# Mutating a minibinder against a DUF433 protein

The target was a DUF433 domain-containing protein from Cyanophyceae.

Target sequence: MKLEDYFTFLSADDIRIRGTRVGIETILYEYIYNHQSPEAIANIYTNLSLEQIYATILYFLHNQQSVTQYMIDWLNYCQESEKQQIENPPNYVIRLRQIKAEREMITR

Starting binder sequence: SEEELDKILEILLDYIEEQKEKVKKEKGLEGRNLRISTAQAVKVALKEEAEETGDPAIKAFYEEHFDNPHGSPAGVLSILQ

Predicted structure:
């Protein structure tokens, strides 16, 4: 069983844990930038096995240059997407902000 | 419907608040790292809610707004600002 068998490579910038819709960026953000142990990550993402999490980390360790670039590209995408939704929010975001503001008025 | 959307958004906001407090308390994160970690956890929690309940409205909402090629929950990030 090869390490790559744990993943579905949809494109160069979309690598998911096989059998799930969870991208490797979900796990690796916690491991790389938040310094979380595999066990701590499993407590957040309870539908993932420790084996899947360790395989994702091992994949990063074996492919550090490409996976680091994958993470940089993903973080840049998140920033651009957030900026565009702030400037041109979809209707559900507008309504969600209203609900949030109403709750904050009640809890004062 | 509007009523059904509001129910979904109440659930979503509950997850946002819950995950934000959990991540902040457990990891001592702040700023961008807190927002991104919280947003990822919220996306997964909403997907799990759709699967657990089998609610077609929650599933349709998730698929429309959160099931994108890069997995970025941009709407949640904008709210956490």

All structures and outcomes here were predicted rather than measured, and real binding may differ.

## Round 1: Leu77 to Ala

Mutating Leu77 to Ala lowered predicted affinity relative to the starting design, which remained the running best. In binder helix 4, leucine had rested against target Glu82, whereas the shorter alanine found no lasting partner. The binder also shifted, losing helix 2 packing against target Thr26, Tyr45 and Asn47, so leucine may have helped seat it.

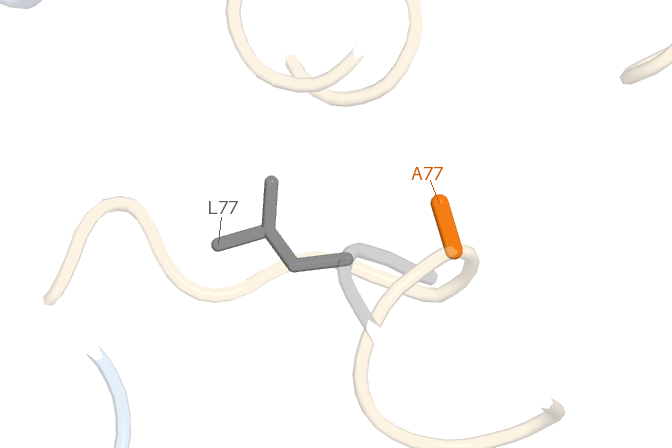
Leu77 to Ala, with the old binder overlaid on the new pose, the old side chain gray and the new orange; target residues, blue elsewhere, are too distant to appear. The close-ups each come from a single predicted structure, whose polar contacts are dashed; the text follows the consensus of the predictions, so the two can differ.

## Round 2: Lys27 to Leu

Computationally, the binder carrying Lys27 to Leu bound far more favorably than the running best, and replaced it. In helix 1, lysine had formed a salt bridge with target Glu30 and touched Gln36 and Ile44. Leucine gave up the bridge but kept the other contacts, adding target Ala40 and a backbone hydrogen bond with Gln36. Binder Val23 and Glu26 also met target Ile44, suggesting that nonpolar packing here was worth more than the charge pair.

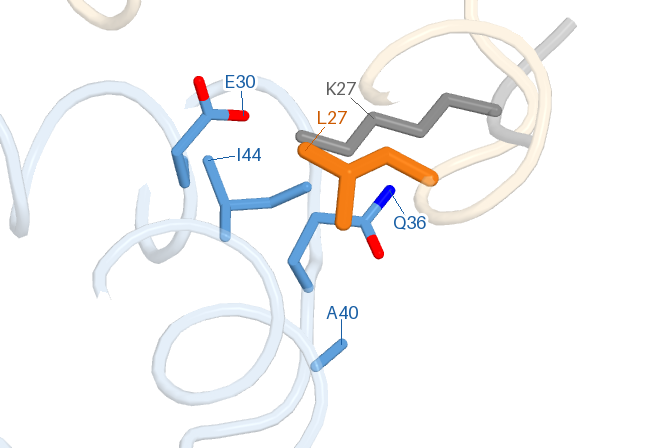
Lys27 to Leu, with target Glu30, Gln36, Ala40 and Ile44.

## Round 3: Arg32 to Glu and Pro73 to Asn

Together, Arg32 to Glu and Pro73 to Asn improved predicted binding, and both were carried forward. In helix 2, arginine had grazed target Tyr29, while glutamate lay near the like-charged target Glu82. In helix 4, proline had lacked a stable contact, and asparagine only brushed target Trp74 and Cys78. These contacts did not explain the gain, and neither mutation was tested alone.

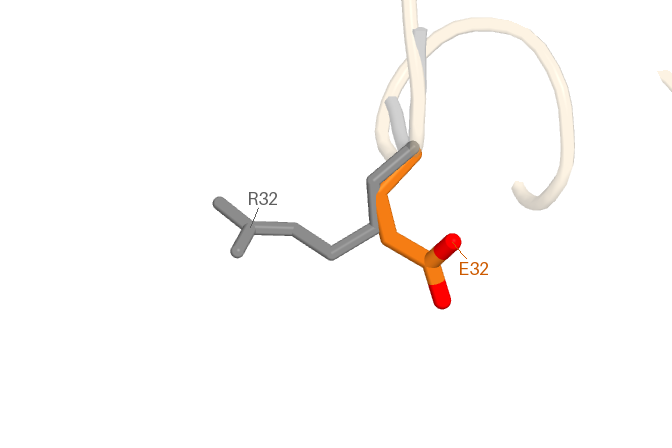
Arg32 to Glu, with no target residue near enough to show.

## Round 4: Leu12 to Gly

With Leu12 to Gly, modelled affinity fell below that of the running best. This helix 1 leucine had leaned on target Leu96, which glycine could not reach. Binder Leu9 also lost target Tyr92, and binder Glu10 lost its salt bridge to target Arg103. Removing the side chain probably loosened this stretch of the interface.

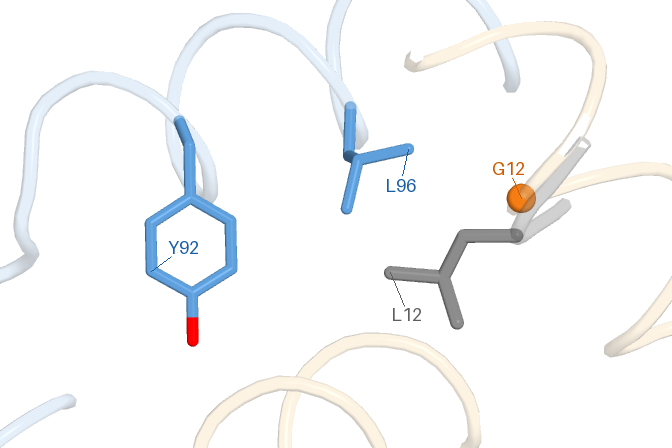
Leu12 to Gly, with target Tyr92 and Leu96.

## Round 5: Leu27 to Lys and His65 to Gln

The binder carrying Leu27 to Lys and His65 to Gln was computed to bind less favorably than the running best. Lysine regained its bridge to target Glu30 but lost Ala40, while binder Val23 and Glu26 left target Ile44. In helix 3, glutamine met target Tyr92 as histidine had. The contacts pointed toward position 27, though this pair could not establish that.

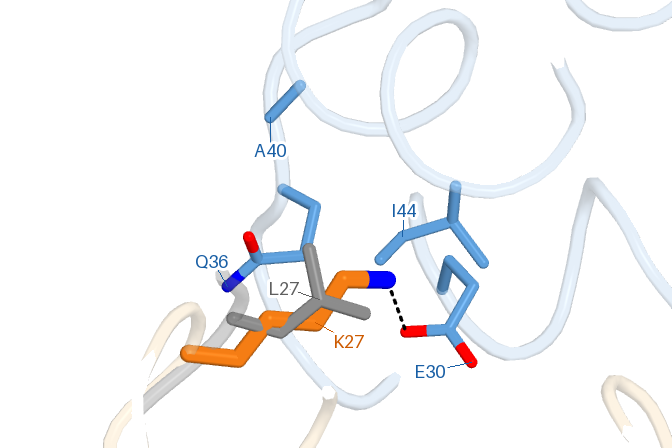
Leu27 to Lys, with target Glu30, Gln36, Ala40 and Ile44.

## Round 6: Ser78 to Asp

Ser78 to Asp did essentially nothing to predicted binding and was not kept. The helix 4 serine's hydrogen bond to target Arg97 became a salt bridge, and aspartate also touched target Val93. The cost of stripping water from a charge may have offset these additions.

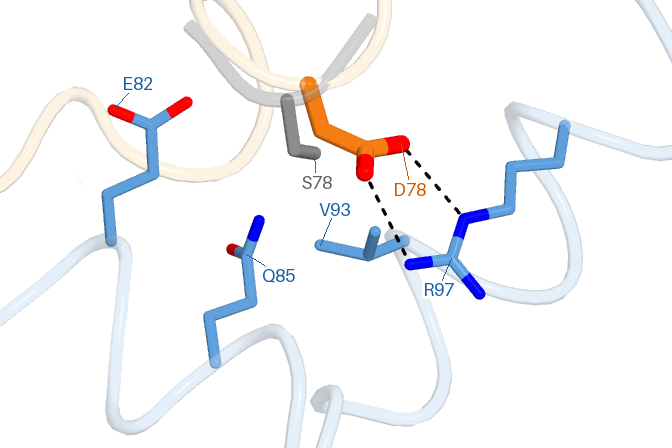
Ser78 to Asp, with target Glu82, Gln85, Val93 and Arg97.

## Round 7: Glu10 to Gly and Ala41 to Met

Relative to the running best, Glu10 to Gly with Ala41 to Met lowered expected affinity. Position 10 retained its backbone hydrogen bond to target Arg103 but lost the salt bridge. In helix 2, methionine reached target Ile44 and still touched Tyr45, but lacked alanine's backbone hydrogen bond to that tyrosine. Either loss, or glycine's tendency to destabilize helices, could have contributed.

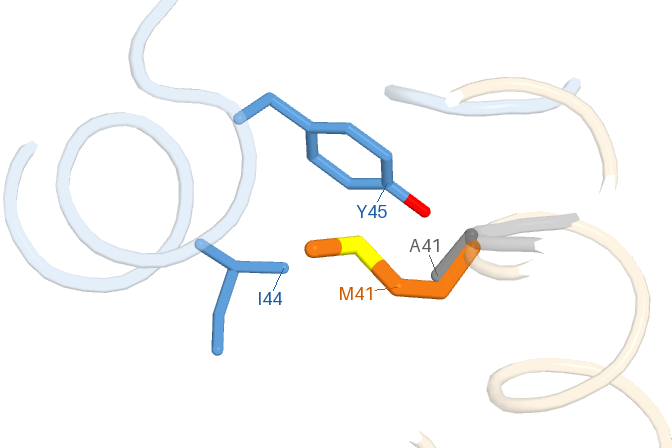
Ala41 to Met, with target Ile44 and Tyr45.

## Round 8: Leu9 to Phe and Asn73 to Phe

In the model, the binder with Leu9 to Phe and Asn73 to Phe bound far less favorably than the running best. Phe9 kept leucine's target partners Tyr92, Arg95, Leu96 and Ile99, and Phe73 pressed against target Trp74 and Cys78, which asparagine had only skimmed. Binder Ile79 lost target Lys100. These changes hardly explained so large a drop, though either ring may have fitted poorly.

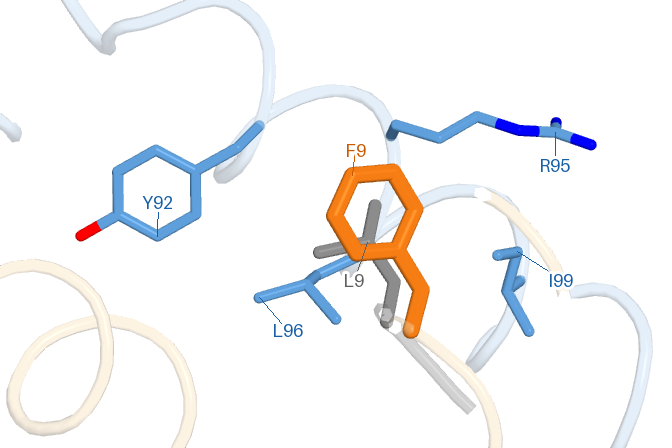
Leu9 to Phe, with target Tyr92, Arg95, Leu96 and Ile99.

## Round 9: Leu12 to Asp

Leu12 to Asp reduced predicted binding relative to the running best. Like glycine, aspartate lost the contact with target Leu96, and this time binder Ile36 also parted from target Trp74. Both substitutions suggested that position 12 needed a nonpolar side chain long enough to meet the target's leucine.

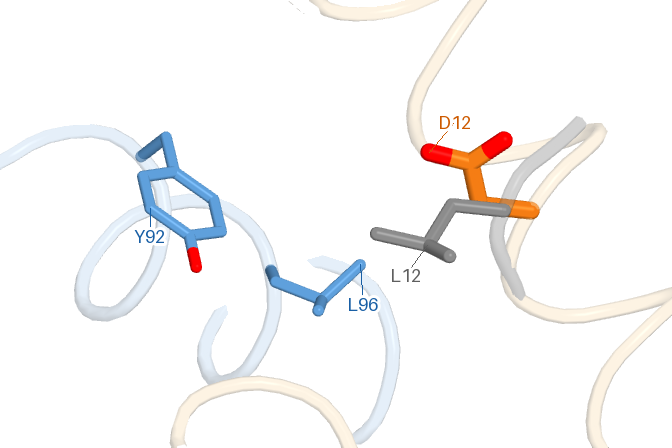
Leu12 to Asp, with target Tyr92 and Leu96.

## Round 10: Lys47 to Asp

Lys47 to Asp raised predicted affinity, and this variant became the running best. The helix 2 lysine had placed a positive charge beside target Arg21, whereas aspartate formed a salt bridge with it. Binder Tyr62 and Glu63 also engaged that arginine, and binder His70 gained a hydrogen bond to target Asp13. Turning repulsion into attraction was the likely benefit.

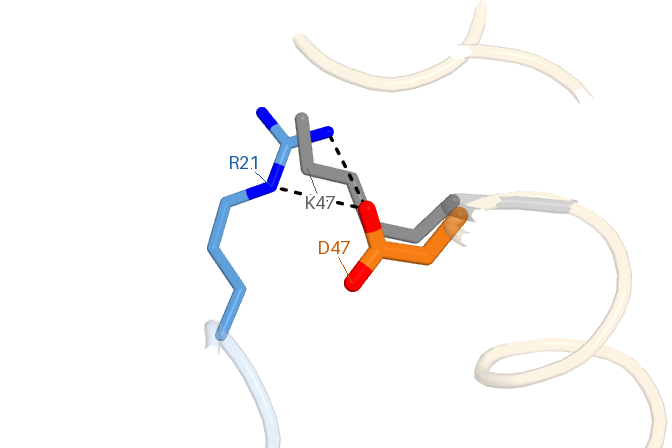
Lys47 to Asp, with target Arg21.

## Round 11: Leu13 to Ser and Ile36 to Tyr

Computationally, the binder carrying Leu13 to Ser and Ile36 to Tyr bound comparably to the running best, which stayed unchanged. Leu13 had lain against target Ile99, Lys100 and Arg103, while serine made only glancing contacts. In helix 2, tyrosine kept isoleucine's target partners Tyr29 and Trp74 and added Leu75 and Cys78. A loss and a gain may have cancelled, or both may have been minor.

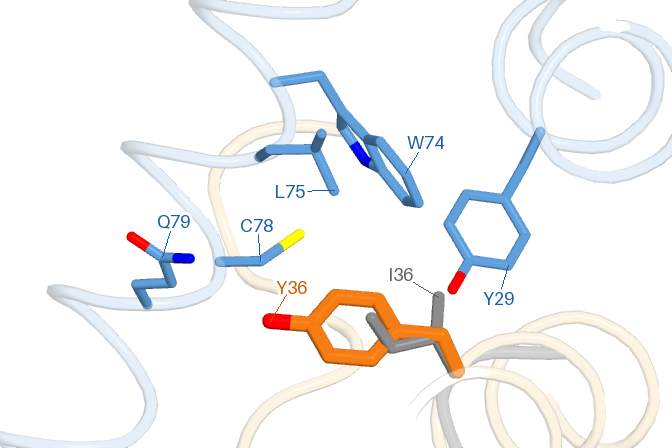
Ile36 to Tyr, with target Tyr29, Trp74, Leu75 and Cys78.

## Round 12: Asp67 to Val

The predicted effect of Asp67 to Val was to weaken binding relative to the running best. From a binder loop, aspartate had bridged to target Arg16 and Arg21, while uncharged valine scarcely reached the latter. Nearby binder Pro69 also lost its contacts with target Asp14 and Trp74. The negative charge appeared to anchor this loop.

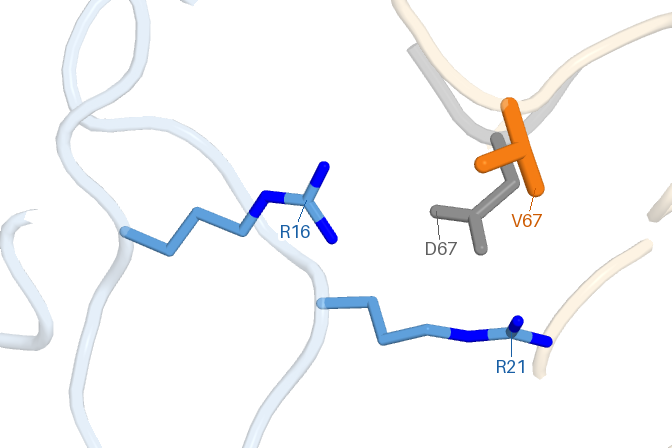
Asp67 to Val, with target Arg16 and Arg21.

## Round 13: Asp14 to Gln and Gln81 to Asn

Asp14 to Gln with Gln81 to Asn left modelled affinity about level with the running best, and neither was kept. In helix 1, a salt bridge to target Arg103 faded to a light touch, while the binder's terminal position 81 had no stable partner in either form. The bridge may have been dispensable because binder Glu10 paired with the same arginine.

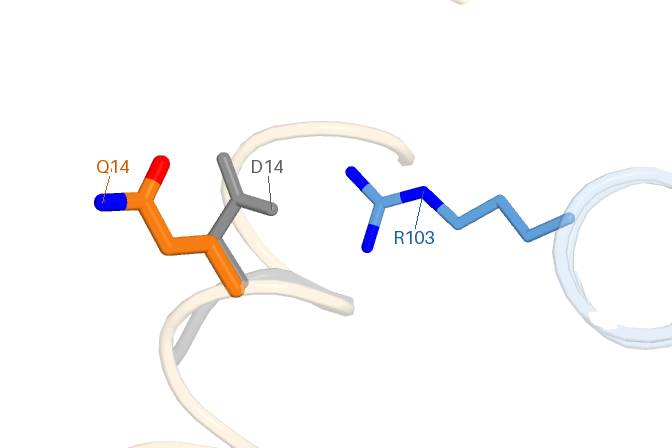
Asp14 to Gln, with target Arg103.

## Round 14: Glu26 to Asp

The binder carrying Glu26 to Asp was predicted to bind much like the running best and did not replace it. The shorter helix 1 side chain largely withdrew from target Ile44, and binder His70 lost a hydrogen bond to target Asp13. Neither contact seemed to contribute much.

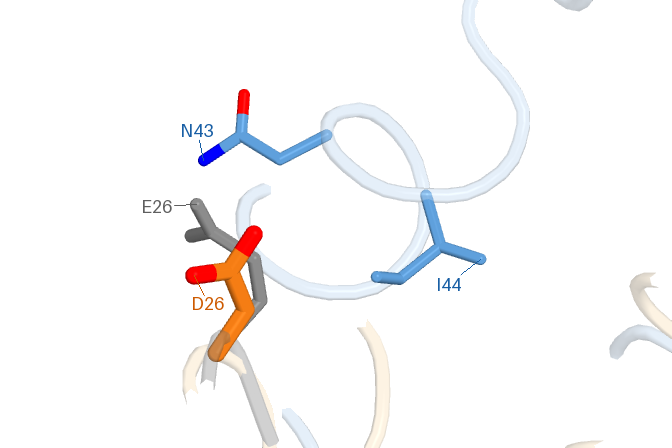
Glu26 to Asp, with target Asn43 and Ile44.

## Round 15: Leu29 to Ser and Phe61 to Tyr

Leu29 to Ser with Phe61 to Tyr greatly reduced computed binding relative to the running best. Loop position 29 traded packing against target Asn34 for a hydrogen bond, while helix 3 position 61 stayed against target Tyr92. Binder Leu12, Lys22 and Val23 lost contacts with target Leu96, Asn43 and Ile44, respectively. Either mutation may therefore have unsettled helix 1.

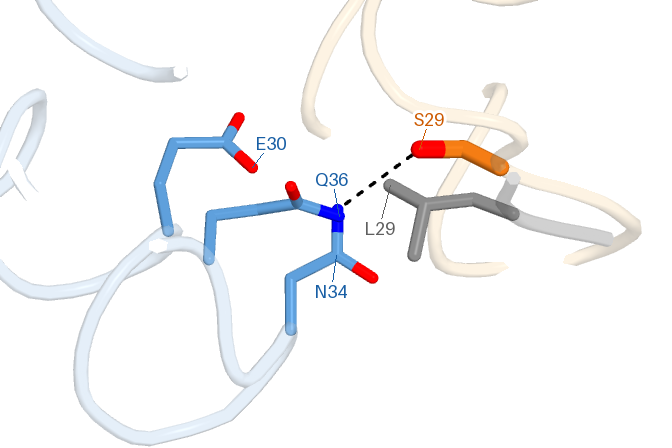
Leu29 to Ser, with target Glu30, Asn34 and Gln36.

## Round 16: Glu52 to Lys and Ser78 to Val

With Glu52 to Lys and Ser78 to Val, expected affinity neither rose nor fell appreciably, and the running best stood. Position 52 in helix 2 lost only a faint contact with target Asn47. Valine exchanged serine's hydrogen bond to target Arg97 for packing against target Gln85 and Val93, again suggesting that position 78 tolerated varied chemistry.

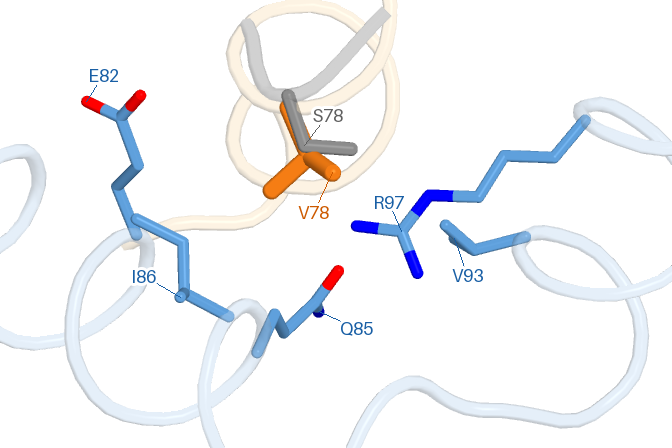
Ser78 to Val, with target Gln85, Val93 and Arg97.

## Round 17: Leu27 to Lys

Computationally, the binder carrying Leu27 to Lys alone bound less favorably than the running best. Lysine lost target Ala40 and the backbone hydrogen bond with Gln36, and this time formed no salt bridge. Binder Lys22, Val23 and Glu26 all left target Ile44, supporting the idea that leucine held this cluster together.

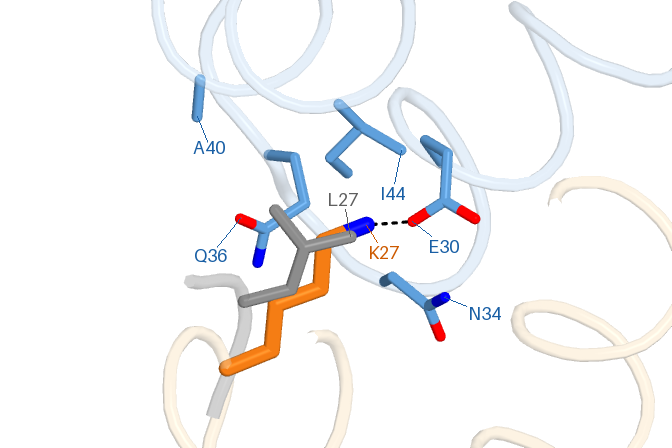
Leu27 to Lys, with target Glu30, Gln36, Ala40 and Ile44.

## The best design

The design from round 10 ranked best overall and was predicted to bind far better than the start. It carried Lys27 to Leu, Arg32 to Glu, Lys47 to Asp and Pro73 to Asn.

Final binder sequence: SEEELDKILEILLDYIEEQKEKVKKELGLEGENLRISTAQAVKVALDEEAEETGDPAIKAFYEEHFDNPHGSNAGVLSILQ

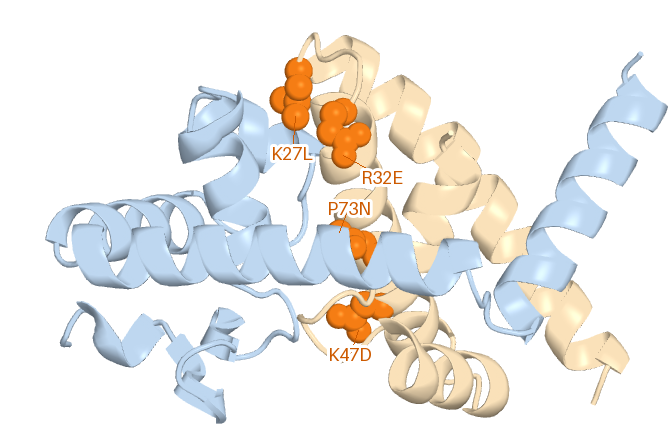
The final complex, with the target pale blue, the binder pale orange and side chains that differ from the start as orange spheres.

## What this target wants from a binder

The predictions favored leucine at three binder positions: 27 against target Ala40 and Ile44, 12 against target Leu96, and 77 against target Glu82. They also favored negative charge at binder positions 47, facing target Arg21, and 67, facing both Arg16 and Arg21. Binder Glu32 and Asn73 were favored as a pair, for unclear reasons, while positions 14, 26 and 78 appeared tolerant.

The predictions argued against lysine at binder positions 27 and 47, glycine or aspartate at 12, alanine at 77 and valine at 67. Three combinations were also disfavored: Gly10 with Met41 and, more strongly, Phe9 with Phe73 and Ser29 with Tyr61. An extra salt bridge did not always improve predicted binding, and charge pairing appeared to count most around target Arg21.